The binder covers a face of Sulfurtransferase TusA, a small bacterial protein that relays sulfur, where helical segments meet a polar loop and the edge of nearby strands. Much of this surface is greasy, with prolines, isoleucines and a phenylalanine, but acidic side chains, histidines and a lysine break it up. The binder is an antibody Fv, with heavy chain HC and light chain LC. The binding effects described here are plausible, but they and the structures are computed, not measured.

Target sequence: MTENQDTVLDVTGLTCPLPVLRAQKRLRELSPGVILRVLATDPIAAIDFPHFCHESGHELLESTKEDKILIFRIKCRSEKI

Starting binder: VH: QVQLVQSGAEVKKPGSSVKVSCKASGGNFRRFLISWVRQAPGQGLEWMGWIIPINSDTNYAQKFQGRVIITADESSNTAYMELNSLKSEDTAVYYCAKVGSERALLRGGSGGHALYIWGQGTMVTVSS VL: DIVLTQTPLSLPVSLGDQASISCRSSQSLVDGDGYSLLHWYLQKPGQSPKLLIYKTSNRASGVPDRFSGSGSGTDFTLKISRVEAEDLGVYFCSQTDGSLRETFGAGTKLELK

The predicted pose of the binder on its target:
Amino acid sequence: MTENQDTVLDVTGLTCPLPVLRAQKRLRELSPGVILRVLATDPIAAIDFPHFCHESGHELLESTKEDKILIFRIKCRSEKI
Amino acid sequence: QVQLVQSGAEVKKPGSSVKVSCKASGGNFRRFLISWVRQAPGQGLEWMGWIIPINSDTNYAQKFQGRVIITADESSNTAYMELNSLKSEDTAVYYCAKVGSERALLRGGSGGHALYIWGQGTMVTVSS
Amino acid sequence: DIVLTQTPLSLPVSLGDQASISCRSSQSLVDGDGYSLLHWYLQKPGQSPKLLIYKTSNRASGVPDRFSGSGSGTDFTLKISRVEAEDLGVYFCSQTDGSLRETFGAGTKLELK
Repeated sequence: MTENQDTVLDVTGLTCPLPVLRAQKRLRELSPGVILRVLATDPIAAIDFPHFCHESGHELLESTKEDKILIFRIKCRSEKI
Repeated sequence: QVQLVQSGAEVKKPGSSVKVSCKASGGNFRRFLISWVRQAPGQGLEWMGWIIPINSDTNYAQKFQGRVIITADESSNTAYMELNSLKSEDTAVYYCAKVGSERALLRGGSGGHALYIWGQGTMVTVSS
Repeated sequence: DIVLTQTPLSLPVSLGDQASISCRSSQSLVDGDGYSLLHWYLQKPGQSPKLLIYKTSNRASGVPDRFSGSGSGTDFTLKISRVEAEDLGVYFCSQTDGSLRETFGAGTKLELK
């Protein structure tokens, strides 16, 4: 249900550091509380996104893998740096 | 600051198995990618596979699929590579290596998925 | 799998020479972000390999600027502008695909004449 409401960022085919940099840029454009659904294929994204969320204060709601696609749901933080 | 220390040399008979350990110190092991690479005497480097402990994801080179098992134990910060059904052709130095630098994620300097930090290597000799 | 072909396999030099090592890929290495994930390692006798160059042209930390990498598509080159004794050893090129699967070239031995 909530998946259909997520803002989607497709970073499949991109490799580190681009998936996180693109997600960071997109999150700056979103209102607090909006959920960004990130689709990635670089396996290192499983390391990068939890780290990025911890450092940035954006909330990592979900980190899953379906076939070769890594999926992250990130809630935009209410306060900015 | 991150170091990878491997288990000692082993001598094995054909048909047996070997399990090489790779203990990490420093950094956050859960967030590593540990790759395994071997080198037969006088030969080049051959990638075997990797593991990402945080989600237990693995990937194996086709040549080793079905014979290699790569695992990680977060409680001991140790990755393992097990190679089964050993043959004399498996005589090699086995390396573990870490992809990239943790400091590089948000600074754009991850090493392009390159192997930045290497263990000292483990000699495995397979002989009758 | 992608095959990397290094030439030459042996490169005799005098100290102070310029050295050039080629790595050719069986397939183009341009991935979805436009970068070639082509890396270079040096293995000195009795040691583990050490990263020199990543993503075609980026020097790893502590690598002297006499080392440079270049190339695109299928053809890549490592150059050493002035060979020093500490540069002797075997040079490997390596590629990483978008799933982090790796292949290595056979190596080029840089040795004194």

Numbering runs sequentially along each chain rather than by an antibody scheme. Residues marked HC or LC belong to the binder; unmarked ones belong to TusA. In the starting design, the first two heavy-chain loops lie over the helical face: HC Arg31 meets His51, HC Trp50 and HC Ile52 cover Pro43, HC Ile54 sits on Ala46 and Pro50, and HC Asp57 forms a salt bridge with Lys65. In the third heavy-chain loop, HC His113 hydrogen-bonds to Asp42. The light chain adds LC Asp33 against Leu18, LC Lys55 hydrogen-bonded to the backbone of Cys16, and LC Leu100 over Pro43 and Ile44. This is the first incumbent.

The first variant is HC R31K/I52D, in the first and second heavy-chain loops. HC Arg31 hydrogen-bonds to His51 and packs against it, while HC Ile52 rests on Pro43 and Ile47. As a result of the pair, affinity toward the target is predicted to be lost, by a large margin, and the incumbent stays. Neither new side chain can be placed with confidence, so its contacts can't be read. A charged aspartate beside a proline and an isoleucine is a likely part of the problem.

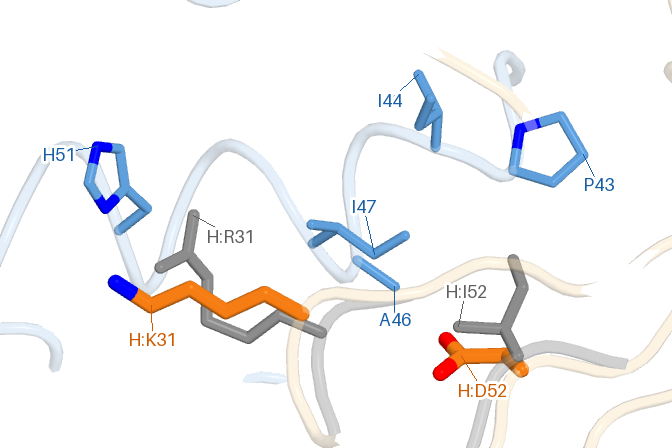
HC R31K/I52D laid onto the incumbent's pose, with the old side chains in gray, the new ones in orange and target residues including Pro43, Ile47 and His51 in blue. Each close-up shows one of several predicted models, with close polar atoms joined by dashes; the discussion ignores those that don't recur across predictions.

The next variant, HC G108V/H113F, falls in the third heavy-chain loop. HC Gly108 has no steady contact; HC His113 packs against Thr15, Cys16, Asp42 and Ile44 and hydrogen-bonds to Asp42. Note on this pair: binding is predicted to go down, and the incumbent stays. Both new side chains sit on Ile44, the pose shifts, and LC Asp33 loses Leu18. Phenylalanine has no polar group to offer Asp42, which may explain the loss.

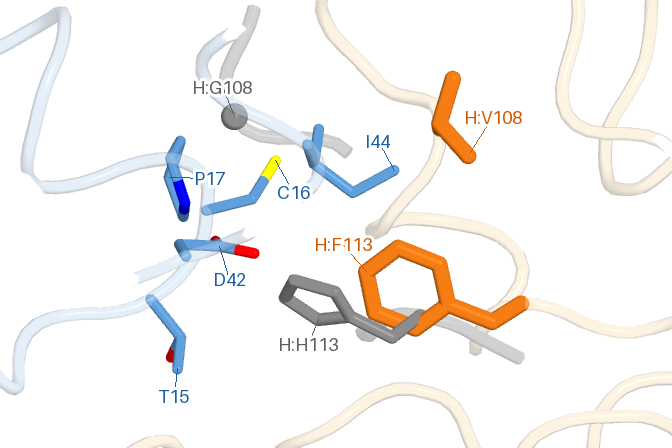
HC G108V/H113F beside Thr15, Cys16, Pro17, Asp42 and Ile44.

HC R31L/LC G98T returns to HC Arg31 and its His51 contacts, and adds a replacement in the third light-chain loop, where LC Gly98 lightly touches Thr15, Thr41, Asp42 and Pro43. Following these replacements, the binder is predicted to bind the target about as strongly as before, so the incumbent is kept. HC Leu31 now packs against Ile47, Pro50 and His51, and LC Thr98 against Thr15. The added nonpolar contact possibly makes up for the lost hydrogen bond.

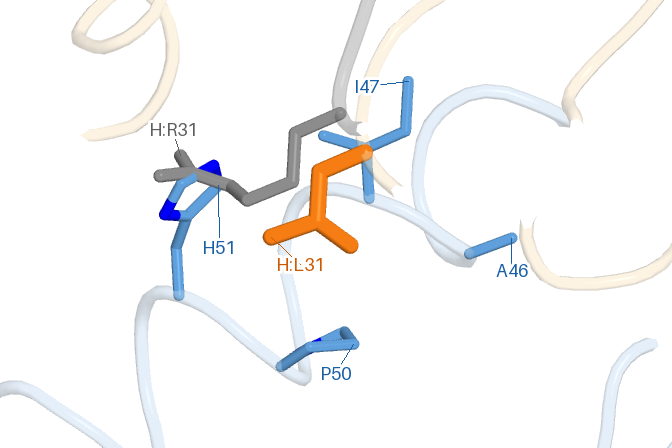
HC R31L near Ala46, Ile47, Pro50 and His51.

HC R31H/S110G pairs another replacement of HC Arg31 with one in the third heavy-chain loop, where HC Ser110 only grazes Cys16. The modelled effect on binding is detrimental, and the incumbent stays. HC His31 makes only slight contact with Ile47 and His51, and HC Gly110 has no steady contact. Histidine is shorter than arginine, which may leave it with less reach here.

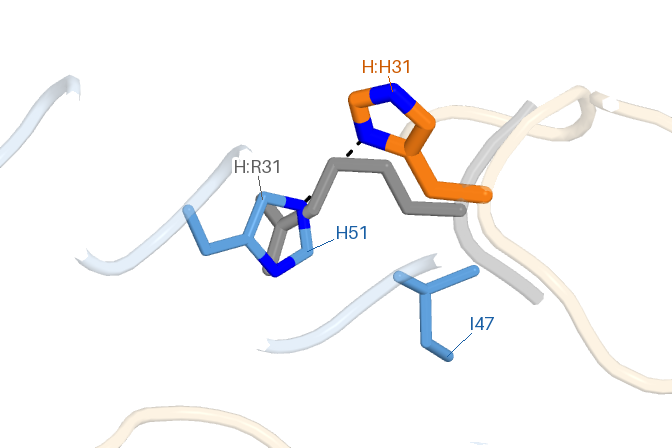
HC R31H near Ile47 and His51.

LC D33N/L100I changes the first and third light-chain loops. LC Asp33 packs on Leu18, and LC Leu100 on Pro43 and Ile44. As a result of the two replacements, affinity is predicted to be gained, and this variant becomes the incumbent. LC Asn33 hydrogen-bonds to Thr15, including its backbone, and packs on both Thr15 and Leu18. LC Asp31 also gains a hydrogen bond to Thr15. LC Ile100 keeps Pro43 but not Ile44, and HC Arg31 no longer packs against His51. A neutral amide probably suits this polar loop better than a charged carboxylate, though the pair was tested only together.

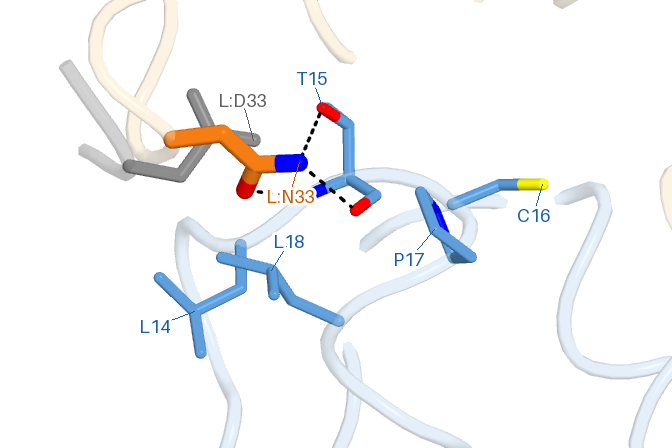
LC D33N near Leu14, Thr15, Cys16, Pro17 and Leu18.

On this new background comes LC G32N/G98H. LC Gly32 brushes Gly13 and Leu14 from the first light-chain loop, and LC Gly98 still has its light contacts with the loop residues and Pro43. Note on the pair: binding is predicted to go down, and the incumbent stays. LC Asn32 does hydrogen-bond to the backbone of Gly13 and pack there, and LC His98 packs on Thr15, but LC Asn33 loses its packing on Thr15. The added bulk may crowd out that better-placed residue.

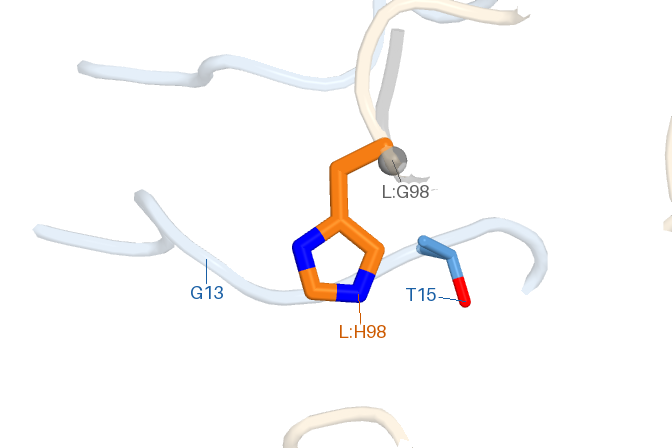
LC G98H near Gly13 and Thr15.

HC L33Y/LC D31G touches the first loop of each chain. HC Leu33 lightly contacts Ile47, and LC Asp31 hydrogen-bonds to Thr15. Following this pair, the binder is predicted to bind the target far more weakly, and the incumbent is retained. Neither new residue has a reliable modelled position. Glycine has no side chain with which to replace the aspartate's hydrogen bond, a plausible part of the loss.

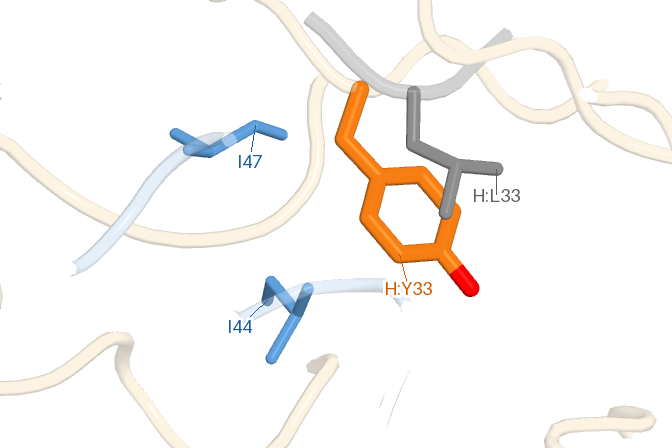
HC L33Y near Ile44 and Ile47.

In HC H113L/LC G98M, the heavy-chain residue being replaced packs on Thr15, Cys16 and Ile44 and hydrogen-bonds to Asp42, while LC Gly98 again makes only light contacts. The predicted effect on binding is neutral, and the incumbent stays. HC Leu113 merely grazes Ile44, while LC Met98 packs on Thr15. The pose shifts: LC Asn33 gives up its packing on Thr15 and its bond to that residue's backbone for one to the backbone of Cys16, and LC Asp31 loses its hydrogen bond to Thr15. The contacts don't show clearly why the result is so even.

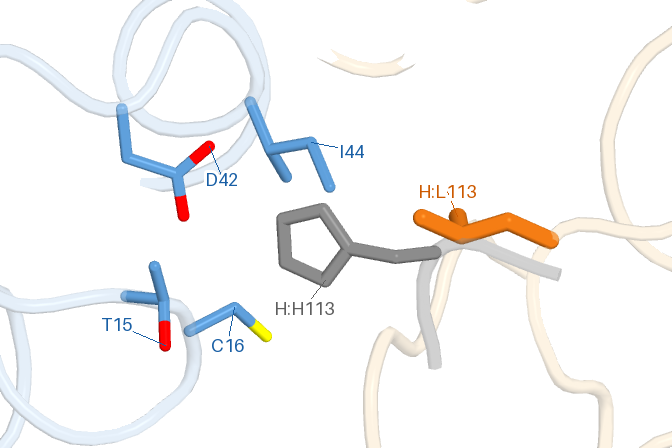
HC H113L near Thr15, Cys16, Asp42 and Ile44.

HC R103Y/LC Y35N combines a replacement in the third heavy-chain loop with one in the first light-chain loop. HC Arg103 packs on His51; LC Tyr35 has no steady target contact. As a result, affinity toward the target is predicted to be gained, and the variant becomes the incumbent. HC Tyr103 spreads over Pro17, Val20, Asp48, His51 and Phe52, and HC Ser101 gains a hydrogen bond to Asp48. LC Asn35 still has no steady contact. The new contacts point toward the tyrosine's aromatic ring as the likelier source of the gain, but don't isolate it.

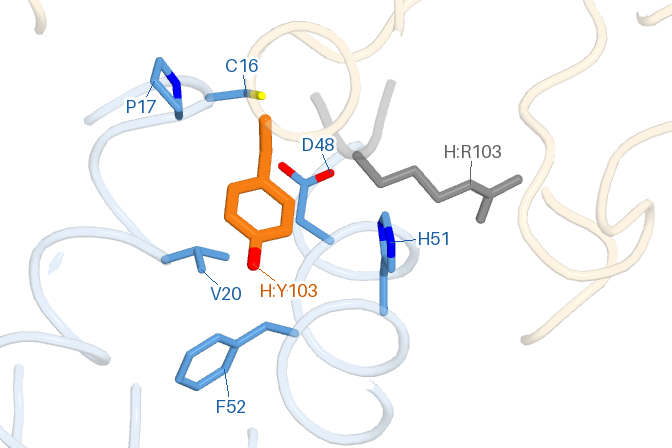
HC R103Y, with the old binder laid onto the new pose, near Pro17, Val20, Asp48, His51 and Phe52.

HC S101Y/LC D31F replaces two residues with polar contacts: HC Ser101 hydrogen-bonds to Asp48, and LC Asp31 both hydrogen-bonds to Thr15 and packs on it. Note on this variant: binding is predicted to go down, leaving the incumbent in place. HC Tyr101 turns to Ile44 and Ile47, and LC Phe31 only skims Thr15. HC Arg31, HC Ala104 and HC Leu105 pick up Ile47, Val20 and Phe52 respectively, but HC Tyr103 loses Val20 and Phe52, and HC Ile54 loses Pro50. Losing two polar contacts at once may outweigh the greasy ones gained.

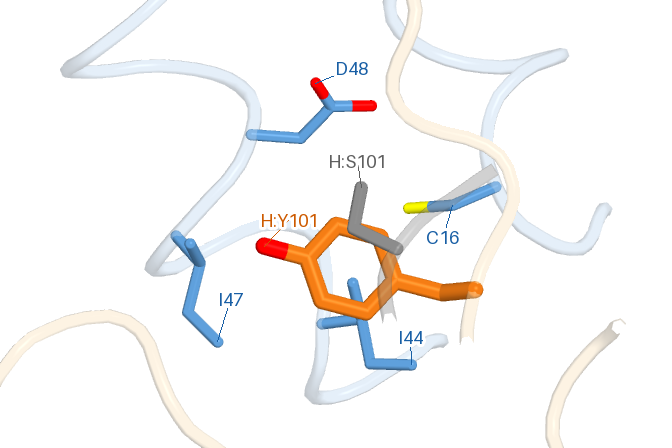
HC S101Y near Cys16, Ile44, Ile47 and Asp48.

HC E102A/LC G98Y shortens one side chain in the third heavy-chain loop and enlarges one in the third light-chain loop. HC Glu102 packs on Cys16 and Pro17, and LC Gly98 lightly touches Thr41, Asp42 and Pro43. Following the change, the binder is predicted to bind far more weakly, and the incumbent stays. HC Ala102 barely reaches Asp48, and LC Tyr98 has only loose contacts, despite its size. Alanine is probably too short to cover what glutamate covered.

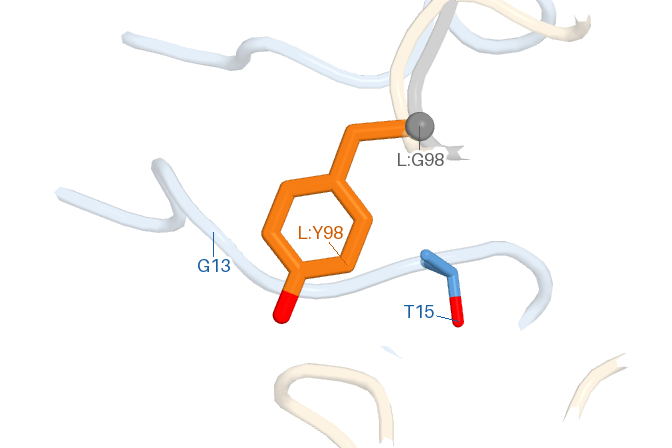
LC G98Y near Gly13 and Thr15.

HC Y103W/LC I100Y enlarges two residues that already pack well: HC Tyr103 on Pro17, Val20, Asp48, His51 and Phe52, and LC Ile100 on Pro43 and Ile44. The effect on binding is predicted to be neutral, and the incumbent is kept. HC Trp103 covers the same five residues. LC Tyr100 keeps its two and adds packing and a hydrogen bond to Asp42, while HC Leu33 gains Ile44. Against that, HC His113 loses its hydrogen bond to Asp42, LC Lys55 its bond to the Cys16 backbone, and LC Asp31 its packing on Thr15. Gains and losses plausibly offset each other.

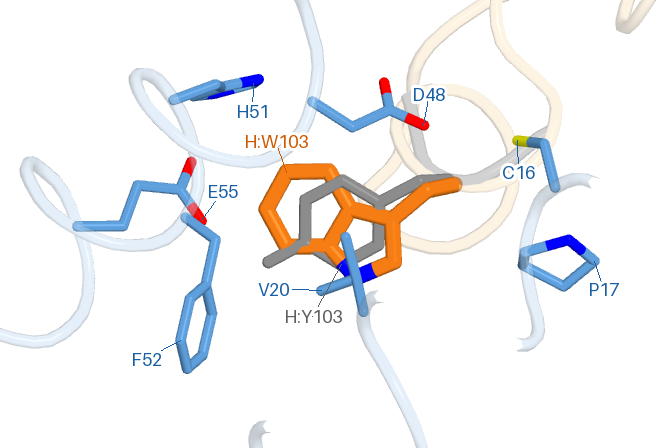
HC Y103W near Pro17, Val20, Asp48, His51, Phe52 and Glu55.

HC R107P/H113F stays within the third heavy-chain loop. HC Arg107 forms a salt bridge with Glu55; HC His113 packs on Cys16 and Ile44 and hydrogen-bonds to Asp42. As a result of the pair, affinity is predicted to be lost heavily, and the incumbent stays. HC Pro107 only grazes Asp48 and His51, and HC Phe113 keeps Ile44 alone. The pose shifts, costing HC Ile54, HC Ser101 and HC Glu102 their contacts with Pro50, Asp48 and Pro17, though LC Asn33 gains a hydrogen bond to the Cys16 backbone. Uncharged proline cannot replace the salt bridge, a likely contributor.

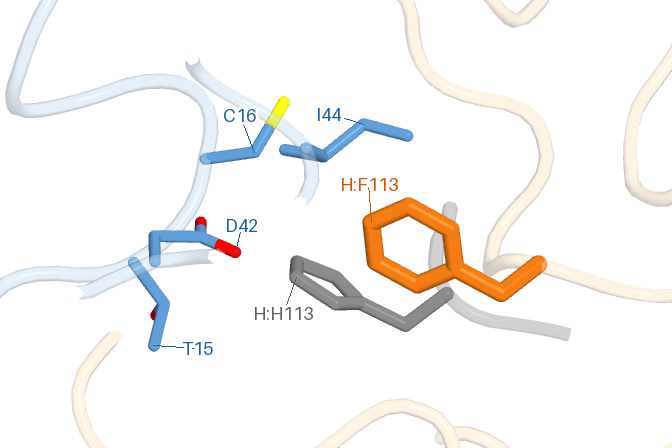
HC H113F near Thr15, Cys16, Asp42 and Ile44.

HC L106F/LC N33K replaces HC Leu106, which packs on Pro17, and LC Asn33, which hydrogen-bonds to Thr15 and its backbone and packs on Thr15 and Leu18. Note on the pair: predicted binding goes down, and the incumbent remains. HC Phe106 covers Pro17, Val20, Asp48, His51 and Phe52, but LC Lys33 finds no steady contact. LC Asp31 loses Thr15, and HC His113 loses Cys16. The wider aromatic contact apparently does not repay the polar contacts lost at the loop.

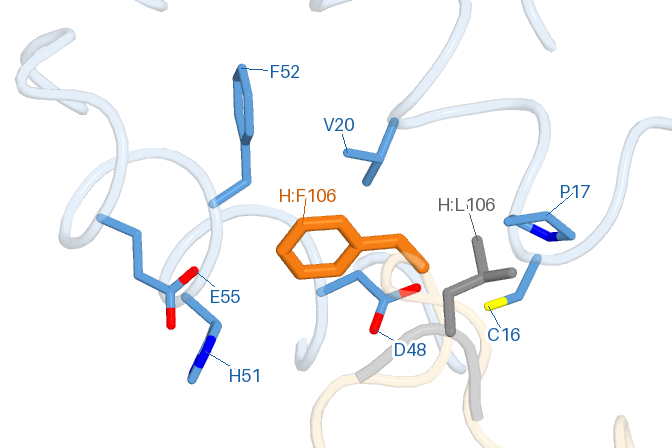
HC L106F, with the old binder laid onto the new pose, near Pro17, Val20, Asp48, His51 and Phe52.

HC D57Y/H113I removes a charge from the second heavy-chain loop and a polar ring from the third. HC Asp57 packs on Lys65 and forms a salt bridge with it; HC His113 holds Cys16, Ile44 and Asp42. Following these replacements, the binder is predicted to bind the target far more weakly, so the incumbent stays. HC Tyr57 packs on Lys65 and Leu70, but HC Ile113 has no steady contact. LC Asn33 gains a bond to the Cys16 backbone, while LC Lys55 loses its own there and LC Asp31 its packing on Thr15. Tyrosine has no negative charge to pair with the lysine, which may matter here.

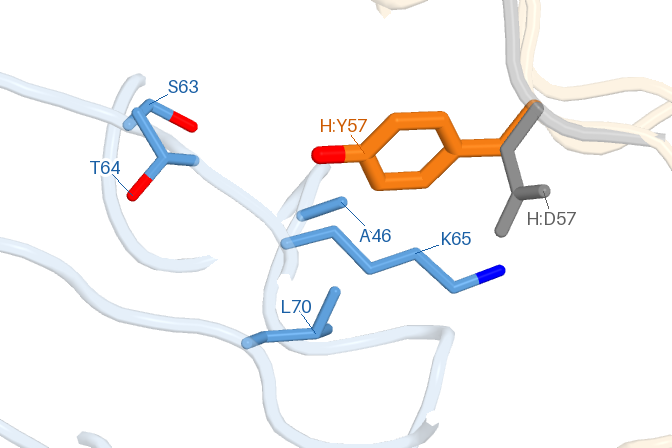
HC D57Y near Ala46, Ser63, Thr64, Lys65 and Leu70.

HC H113R/LC G32P starts from the same HC His113 contacts, and from LC Gly32, which only brushes Gly13 and Leu14. The predicted effect on binding is favorable, and this variant becomes the incumbent. HC Arg113 forms a salt bridge with Asp42 and keeps Ile44, though not Cys16. LC Pro32 lightly touches Thr15. HC Arg31 gains Pro50, HC Leu33 gains Ile47, and HC Ile52 exchanges Ile47 for Ala46; LC Asp31 loses Thr15. Opposite charges meeting at Asp42 offer a likely reason, with the proline's share unresolved.

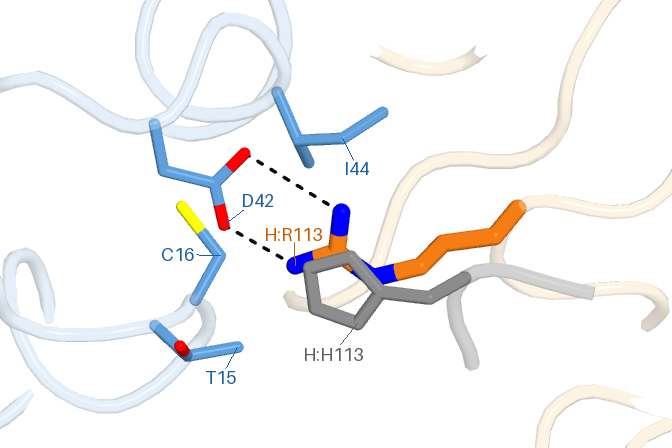
HC H113R near Thr15, Cys16, Asp42 and Ile44.

HC R31D/L33V alters the first heavy-chain loop, where HC Arg31 now packs on Pro50 and His54, and HC Leu33 on Ile47. As a result, affinity toward the target is predicted to be lost, and the incumbent stays. HC Asp31 keeps Pro50 but not His54, and HC Val33 still packs on Ile47. Both new side chains are shorter, so thinner coverage is a reasonable guess.

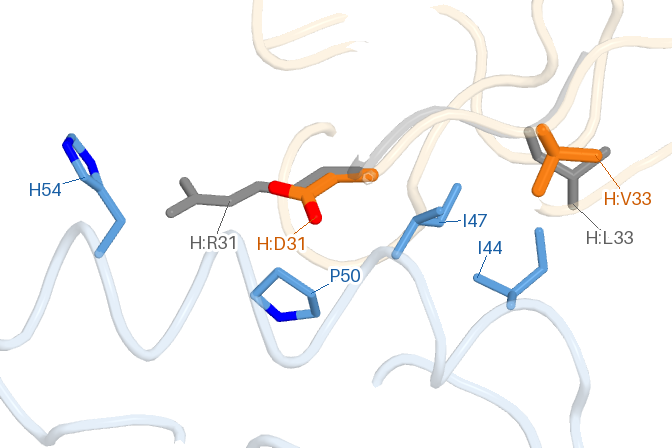
HC R31D/L33V near Ile44, Ile47, Pro50 and His54.

HC I52W/R113V replaces HC Ile52, which packs on Pro43 and Ala46, and HC Arg113, with its salt bridge to Asp42 and packing on Ile44. Note on this variant: binding is predicted to go down by a large margin, and the incumbent holds. Neither new side chain is placed reliably. Valine cannot form the salt bridge, and tryptophan may be too bulky for the space isoleucine fills.

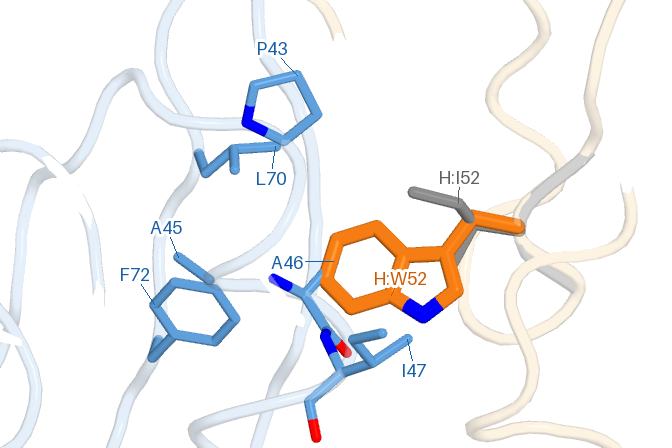
HC I52W laid onto the incumbent's pose, near Pro43, Ala46, Ile47 and Leu70.

The overall best is therefore the variant that brought in HC Arg113 and LC Pro32. It carries HC R103Y/H113R and LC G32P/D33N/Y35N/L100I, and is predicted to bind far more strongly than the starting design.

Final binder: VH: QVQLVQSGAEVKKPGSSVKVSCKASGGNFRRFLISWVRQAPGQGLEWMGWIIPINSDTNYAQKFQGRVIITADESSNTAYMELNSLKSEDTAVYYCAKVGSEYALLRGGSGGRALYIWGQGTMVTVSS VL: DIVLTQTPLSLPVSLGDQASISCRSSQSLVDPNGNSLLHWYLQKPGQSPKLLIYKTSNRASGVPDRFSGSGSGTDFTLKISRVEAEDLGVYFCSQTDGSIRETFGAGTKLELK

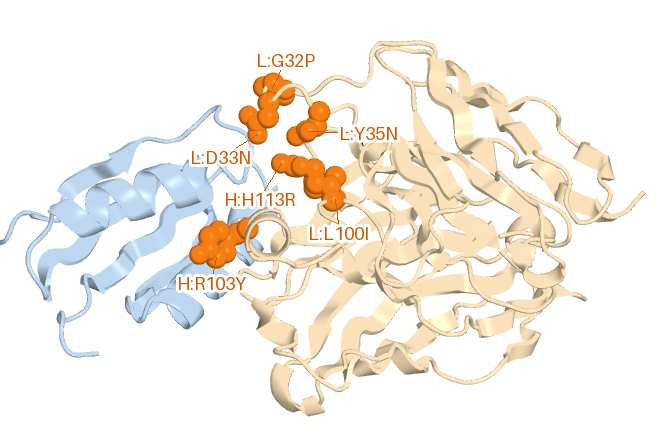
The whole final complex, with TusA in pale blue, the binder in pale orange and the side chains that differ from the start as orange spheres.

Every variant here changes two residues, so what follows is what the predictions favor, not proof about single positions. On the helical face, they favor a broad aromatic at HC 103, where tyrosine and tryptophan cover the same residues, and a mid-sized greasy residue at HC 52, where aspartate and tryptophan both appear in heavy losses. HC Leu33 is best left alone. At HC 31, leucine is tolerated alongside its partner, while lysine, histidine and aspartate all come with losses.

Charge pairing matters around the rim. The predictions favor arginine at HC 113 facing Asp42; phenylalanine, isoleucine and valine there accompany losses, and leucine is at best neutral. Keeping HC Asp57 for Lys65 and HC Arg107 for Glu55 is also favored, as is keeping HC Ser101 near Asp48 and HC Glu102 over Cys16 and Pro17.

Against the polar loop, LC 33 wants a neutral, hydrogen-bonding asparagine rather than aspartate or lysine. LC 100 suits isoleucine, with tyrosine a possible alternative. LC 98 gains nothing from added size: threonine and methionine are neutral, while histidine and tyrosine come with losses. What to avoid, above all, is trading a charged or polar partner for grease, or forcing bulk into a place that is already well filled.